Q: The target is an exosome protein from a Euryarchaeota archaeon, with this sequence: MADDRFTVRVHVSAVDDVTVLHEALLAWLGEVNVERTSYASHAGPTMLTLSVELRRKADLRRAWSGLDEAALNTLLAEVGERLDDEGGLHFRVDLDRLVAGSVVLAAPGAPRSAKVRCKVAVYPGQTAEERLGAMIAFALQQTR

The starting minibinder is: MSIIEKLRRMEIGESTSYPDDGSPDEVFFARDFKGLYHVFFDEKLYTFSDKEEFIRKAEEAVEEIDRRRRERRR

Here is the predicted structure of the unmutated complex.
């Protein structure tokens, strides 16, 4: 069964406030469930990860519409370069800018980011690139 | 600057990822407030007090990421 998915994952570092990151995710994505997962090393402290998984088309559109125009333009031009083997589109959002209320692509070398993956259902006669491109283009039209 | 050079300079509280270009495969690196080094790769967390052990693990992870990317091109 083909399902649409938009996922966001954030590793909570030593300099991060988990509540601030949680609130930043809600500000971007709306009233969504933010899952907190702990990972433990054998001999060390735990690491906390925040995750959101969106499956409803309206939620995906809201997530896409939150990206600034420059990010949308870049992703639209680079969809093919950012696809994984399963047809999921990957990109990174700058974490400092996200906390400040702006959803922008992480610059090369940026130390902290939120990792995003978006996969959409692909029907006969379509490609993942075409479907994702259409979704991004729709979000661009909404920013005008 | 290479990712390994960045990791050798990693200060307490810093974190970074490789690759940093949105690629599907990635490893996450961090140094916590106690000075411990962390490598998060393949859903597993590795923690080191020794910097050189951290660097060796980081090199292994980066090489594995690069290997996976080359294999996807074949």
């Amino acid at each position: 069964m083909a399902d649409d998915r938009f996922t966001v994952r954030v590793h909570v570092s030593a300099v991060d406030d988990v509540t601030v990151l949680h609130e930043a995710l809600l500000a971007w994505l709306g009233e969504v469930n933010v899952e907190r997962t702990s990972y433990a090393s054998h001999a060390g402290p735990t690491m906390l990860t925040l995750s959101v998984e969106l499956r409803r088309k309206a939620d995906l559109r809201r997530a896409w519409s939150g990206l600034d125009e420059a990010a949308l333009n870049t992703l639209l031009a680079e969809v093919g370069e950012r696809l994984d083997d399963e047809g999921g589109l990957h990109f990174r959002v700058d974490l400092d800018r996200l906390v400040a209320g702006s959803v922008v692509l992480a610059a090369p070398g940026a130390p902290r980011s939120a990792k995003v993956r978006c996969k959409v259902a692909v029907y006969p006669g379509q490609t993942a690139e075409e479907r994702l491109g259409a979704m991004i283009a729709f979000a661009l039209q909404q920013t005008r | 600057m290479s990712i390994i050079e960045k990791l050798r300079r990693m200060e307490i509280g810093e974190s970074t990822s490789y690759p940093d270009d949105g690629s599907p495969d990635e490893v996450f690196f961090a140094r916590d407030f106690k000075g411990l080094y962390h490598v998060f790769f393949d859903e597993k967390l590795y923690t080191f007090s020794d910097k050189e052990e951290f660097i060796r693990k980081a090199e292994e992870a980066v090489e594995e990421i690069d290997r996976r990317r080359r294999e996807r091109r074949r």

Every structure and every effect on binding discussed here is predicted by computation, not measured.

What does P19W do to the binder?

A: It is predicted to improve binding greatly. Pro19, in the binder's first strand, has no lasting contact with the target, whereas Trp19 lies against the target's Arg92, Gly109 and Ala110. The broad indole ring probably covers surface that proline cannot reach, outweighing the loss of hydrogen bonds from binder Asp20 and Ser23. P19W is carried forward.

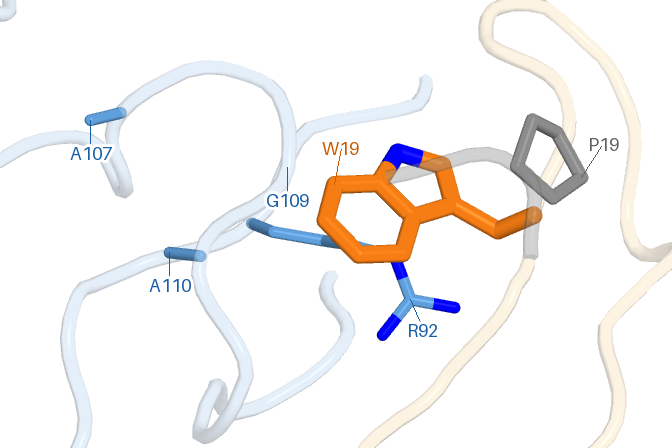
P19W is shown near Arg92, Ala107, Gly109 and Ala110, with the old side chain in gray, the new one in orange and target residues in blue. Dashes in these pictures mark polar contacts in a single prediction; only those that persist from model to model count as bonds in the text.

Q: How does L36G compare with the best design so far?

A: Predicted affinity is much lower. Leu36, in the binder's third strand, only grazes target Pro45, and glycine loses even that. So small a contact hardly explains the drop; glycine may also destabilize the strand. Leu36 stays.

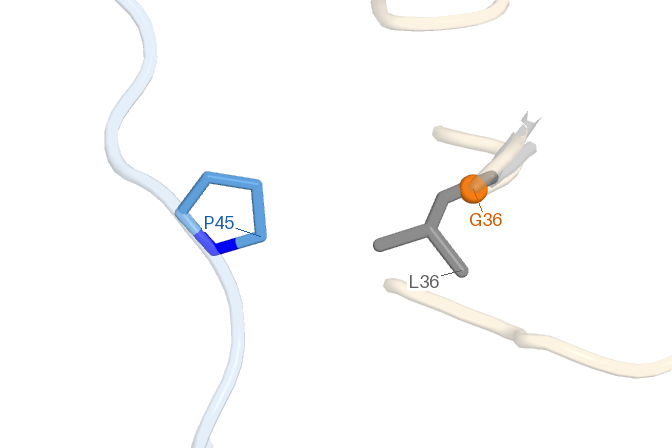
L36G is shown with target Pro45.

Q: What about E43A?

A: The modelled interaction gets weaker. From a binder loop, Glu43 forms a salt bridge with target Arg9 and a hydrogen bond to target Tyr39. Alanine can make neither and merely brushes Tyr39, which likely accounts for the loss. Glu43 is retained.

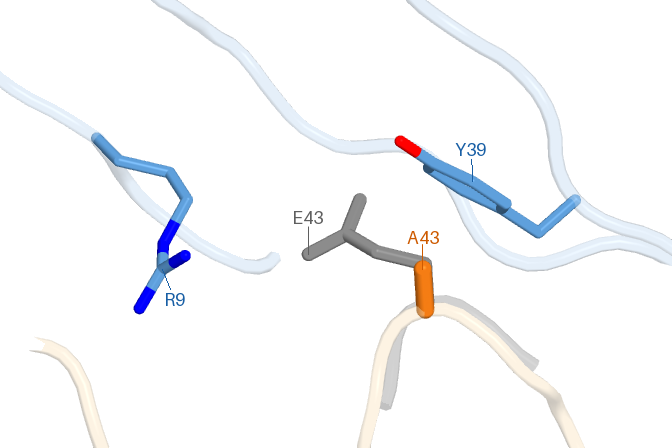
E43A is shown with target Arg9 and Tyr39.

Q: And Y46F, in the binder's fourth strand?

A: Predicted binding is about the same. Either ring makes only glancing contact with target Ser41, so the tyrosine hydroxyl seems to add little. The mutation is not adopted.

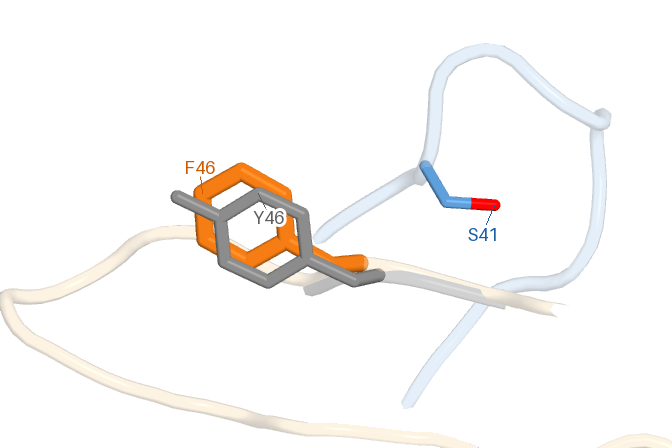
Y46F is shown with target Ser41.

Q: What happens with E26P?

A: This variant underperforms badly in silico. Glu26, in the binder's second strand, hydrogen-bonds to target His11 and forms a salt bridge with target Arg92. Proline removes the carboxylate, along with a backbone NH of the kind strands use for pairing. The variant's placement on the target is too uncertain to read new contacts from, and Glu26 stays.

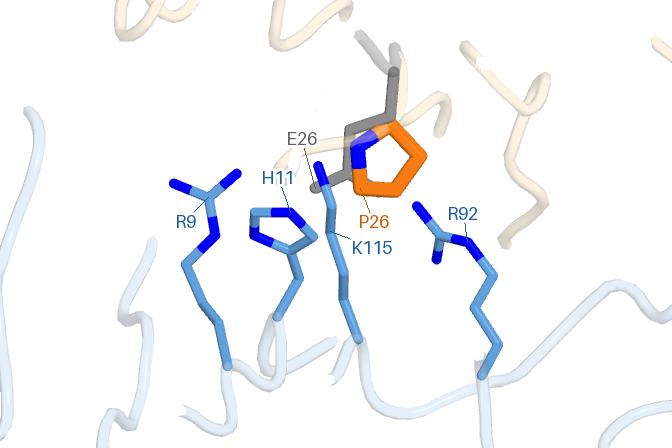
E26P is shown laid onto the earlier design's pose, with target Arg9, His11, Arg92 and Lys115.

Q: What does F28V do in the same strand?

A: It is predicted to strengthen binding. Phe28 rests against the target's His11, Ser13 and Met47, and the smaller valine keeps His11 and Met47. Meanwhile, binder Ser15 gains hydrogen bonds to target Ser13 and Arg112, and the backbone of binder Pro24 gains one to target Arg92, though a few other contacts lapse. Valine suits strands, and its compactness may let the neighboring residues settle better. The best design so far now carries P19W/F28V.

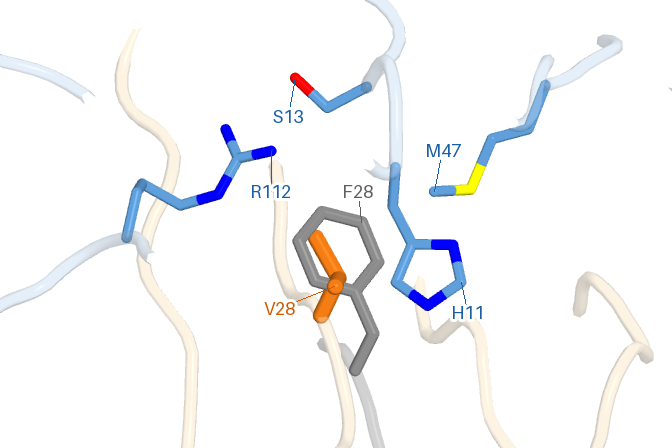
F28V is shown with target His11, Ser13, Met47 and Arg112.

Q: On that design, how does E26Y fare?

A: Predicted affinity falls sharply. Here binder Glu26 forms salt bridges with target Arg92 and Lys115, which a bulky, neutral tyrosine cannot replace. No reliable binding geometry emerges for the variant, but a need for negative charge beside these basic residues would fit both this result and the proline one. The mutation is discarded.

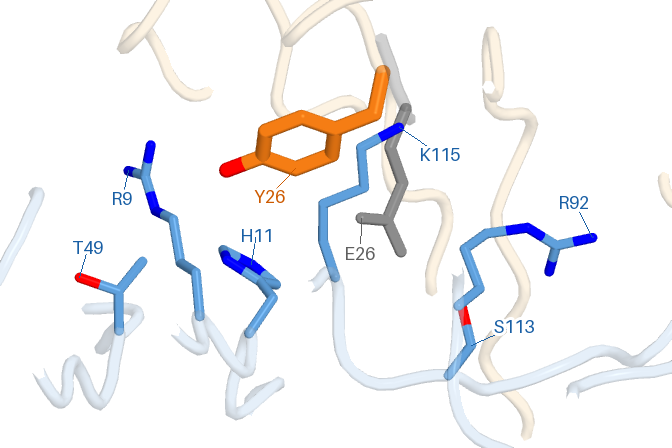
E26Y is shown with target Arg9, His11, Thr49, Arg92, Ser113 and Lys115.

Q: What is the effect of R31E?

A: It is predicted to impair binding severely. Arg31, in the binder's second strand, has only a marginal contact with target Val15, and glutamate has no persistent one. Binder Thr47 also loses contact with target Ser41 and Pro45. These shifts do not explain so large an effect, though the added negative charge might be unwelcome here. Arg31 remains.

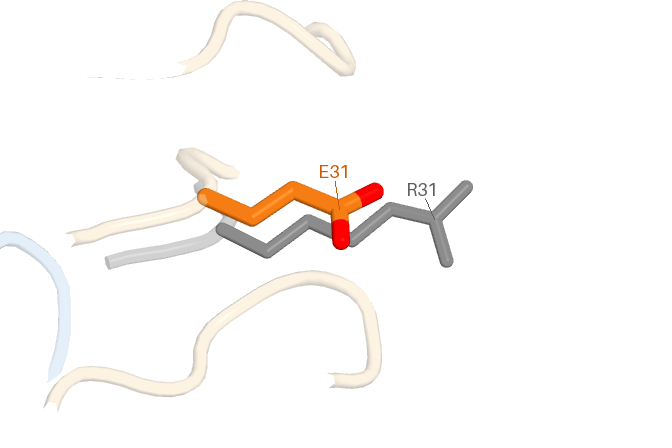
R31E is shown with no target residue close enough to draw.

Q: What about S15A, in the binder's first strand?

A: The modelled interaction is essentially unchanged. Ser15 hydrogen-bonds to target Ser13 and Arg112, while alanine only skims those residues and target Val15. The bonds therefore seem dispensable, and are unlikely to be the whole reason for the F28V result. Ser15 is left in place.

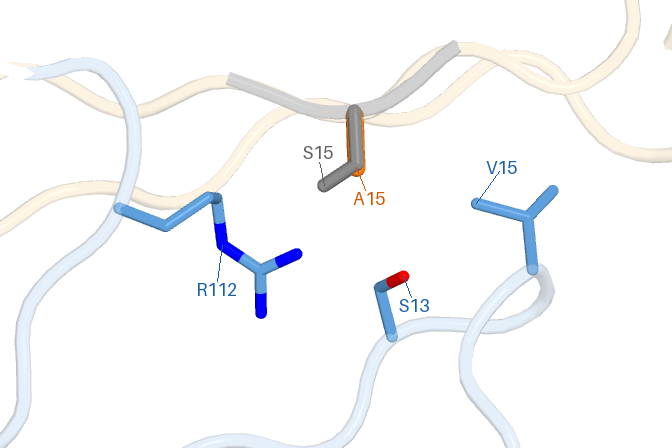
S15A is shown with target Ser13, Val15 and Arg112.

Q: How does F40L turn out?

A: It is predicted to weaken binding substantially. Phe40, in the binder's third strand, nestles against the target's His11, Tyr39 and Met47. Leucine reaches the same residues, but binder Val28 loses target Met47, and binder Glu26 loses its salt bridge with target Lys115. A flat aromatic ring probably fills this site and supports its neighbors in a way a branched chain cannot. Phe40 is kept.

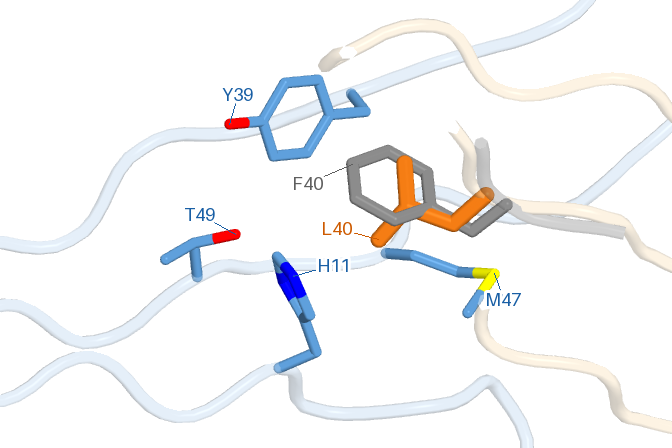
F40L is shown with target His11, Tyr39, Met47 and Thr49.

Q: What does E26P do now that the binder has Val28?

A: Predicted affinity is again far lower. Pro26 sits against target His11, but the salt bridges from Glu26 to target Arg92 and Lys115 are gone, as is the one from binder Asp21 to target Arg82. A new pairing of binder Asp25 with target Arg9 evidently does not compensate. Every replacement tried at this position removes the acid, which is the likeliest common cause. Glu26 stays.

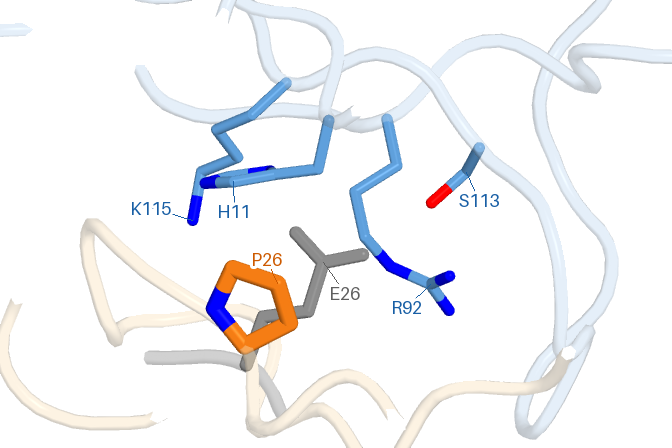
E26P is shown with target His11, Arg92, Ser113 and Lys115.

Q: And K44E?

A: It makes no real difference in silico. Neither lysine nor glutamate at this position in the binder's fourth strand has a sustained contact with the target, which probably explains why the charge reversal is tolerated. It is not carried forward.

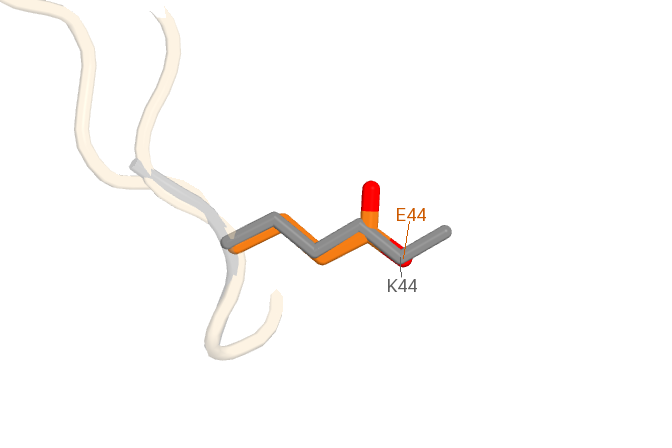
K44E is shown with no target residue near enough to draw.

Q: What happens with F40M?

A: The variant underperforms the best design so far in silico. Methionine keeps contact with target His11 and Met47 but loses target Tyr39, and binder Val28 again comes away from Met47. The penalty is smaller than with leucine, perhaps because a flexible chain adapts better, but both results suggest that being hydrophobic is not enough here. Phe40 remains.

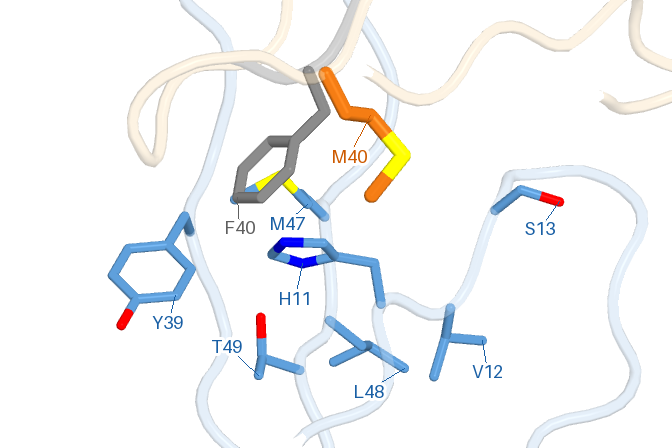
F40M is shown with target residues including His11, Tyr39, Met47 and Thr49.

Q: How does E14Y compare?

A: Predicted affinity holds roughly level. In the binder's first strand, glutamate and tyrosine alike just graze target Val15, so the ring appears to find little extra surface to cover. Glu14 is retained.

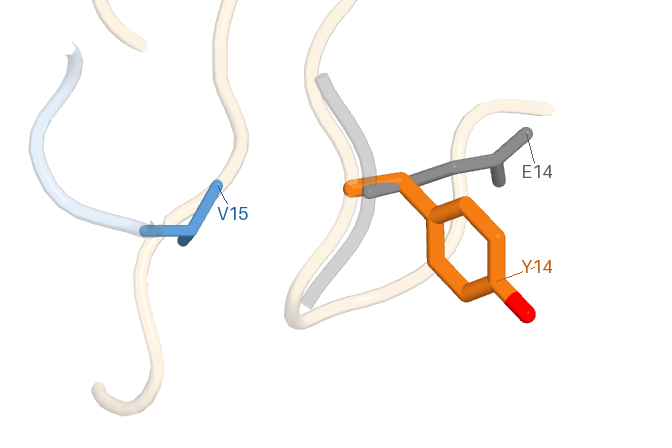
E14Y is shown with target Val15.

Q: What does P24D do?

A: The modelled interaction gets stronger. Pro24, in a binder loop, leans on target His90 and makes backbone hydrogen bonds to target Arg92 and Lys115. Asp24 instead forms a salt bridge with Lys115 and a backbone hydrogen bond to target Arg9. Binder Glu26 trades Lys115 for Arg9, while binder Asp21 and Ser23 gain hydrogen bonds to the target. Another acid plausibly lets the loop engage this basic patch more fully. P24D joins P19W/F28V in the best design so far.

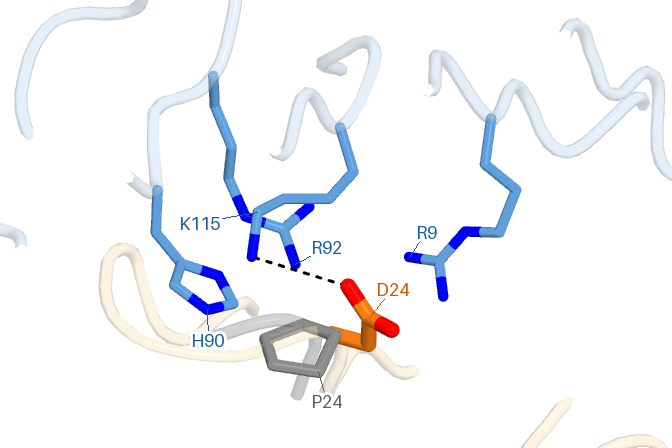
P24D is shown with target Arg9, His90, Arg92 and Lys115.

Q: What about D21L, in the same loop?

A: Predicted binding is much weaker. Asp21 forms a salt bridge with target Arg82 and a hydrogen bond to the backbone of target Arg92. Leucine makes neither and has only a faint contact with Arg82. Binder Asp24 also loses its bonds to target Arg9 and its salt bridge with Lys115, suggesting that Asp21 helps position the whole loop. Asp21 is kept.

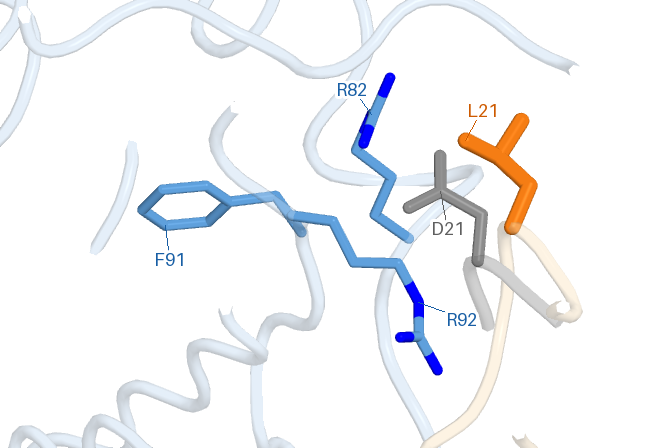
D21L is shown with target Arg82, Phe91 and Arg92.

Q: And G22Y, next to it?

A: There is little change in predicted affinity. Gly22 scarcely meets target His90 and Lys115, whereas tyrosine lies against target Glu81 and Arg82. Binder Ser23 loses its backbone hydrogen bond to Lys115, so gain and loss may cancel. Gly22 stays.

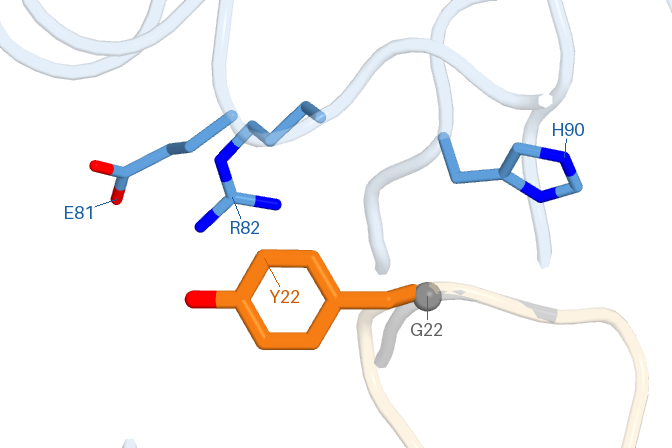
G22Y is shown with target Glu81, Arg82 and His90.

Q: How does R31N fare?

A: It performs about the same in silico. Asparagine, like arginine, just brushes target Val15. The binder's positive charge at this position thus seems unnecessary, and the earlier R31E penalty more likely comes from introducing glutamate than from losing arginine. The mutation is not adopted.

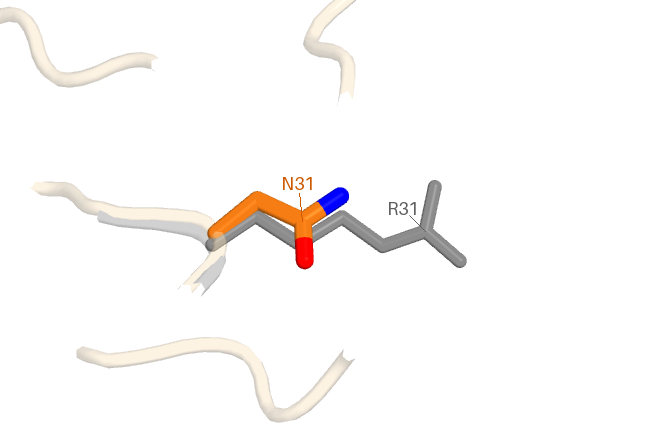
R31N is shown with no target residue within range to draw.

Q: Which design is best overall?

A: The one carrying P19W/P24D/F28V. Its predicted affinity is far higher than that of the starting design, and its interface is modelled with confidence. Its sequence is: MSIIEKLRRMEIGESTSYWDDGSDDEVVFARDFKGLYHVFFDEKLYTFSDKEEFIRKAEEAVEEIDRRRRERRR

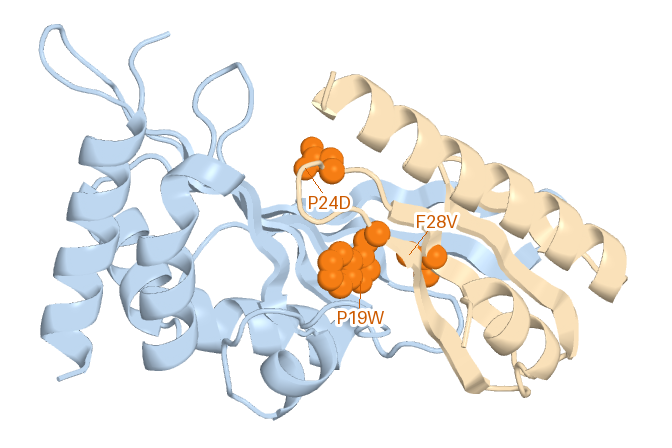
The whole final complex is shown with the target in pale blue, the binder in pale orange and the side chains that differ from the start as orange spheres.

Q: What does this target want from a binder?

A: The predictions favor acidic side chains facing the target's basic patch. Binder Asp21 pairs with target Arg82, Asp24 with Lys115, and Glu26 with Arg9 and Arg92. Glutamate is also preferred over alanine at binder position 43, although in the final model it lies against target Tyr39 without its earlier salt bridge.

They also favor nonpolar side chains of particular shapes: a large tryptophan at binder position 19 against target Arg92, Ala106 and Ala107, an aromatic phenylalanine at 40 against target His11, Tyr39 and Met47, and a compact valine at 28 beside His11 and Met47. Binder Leu45 extends this packing, and Ser17 makes a backbone hydrogen bond with target Pro111, but neither position is varied.

Binder positions 14, 15, 22, 44 and 46 each tolerate the one substitution tried, with no clear predicted gain. The changes the predictions disfavor are removing the acids at 21, 26 or 43, replacing the ring at 40 with leucine or methionine, and putting glycine at 36 or glutamate at 31, even though those last two positions hardly contact the target.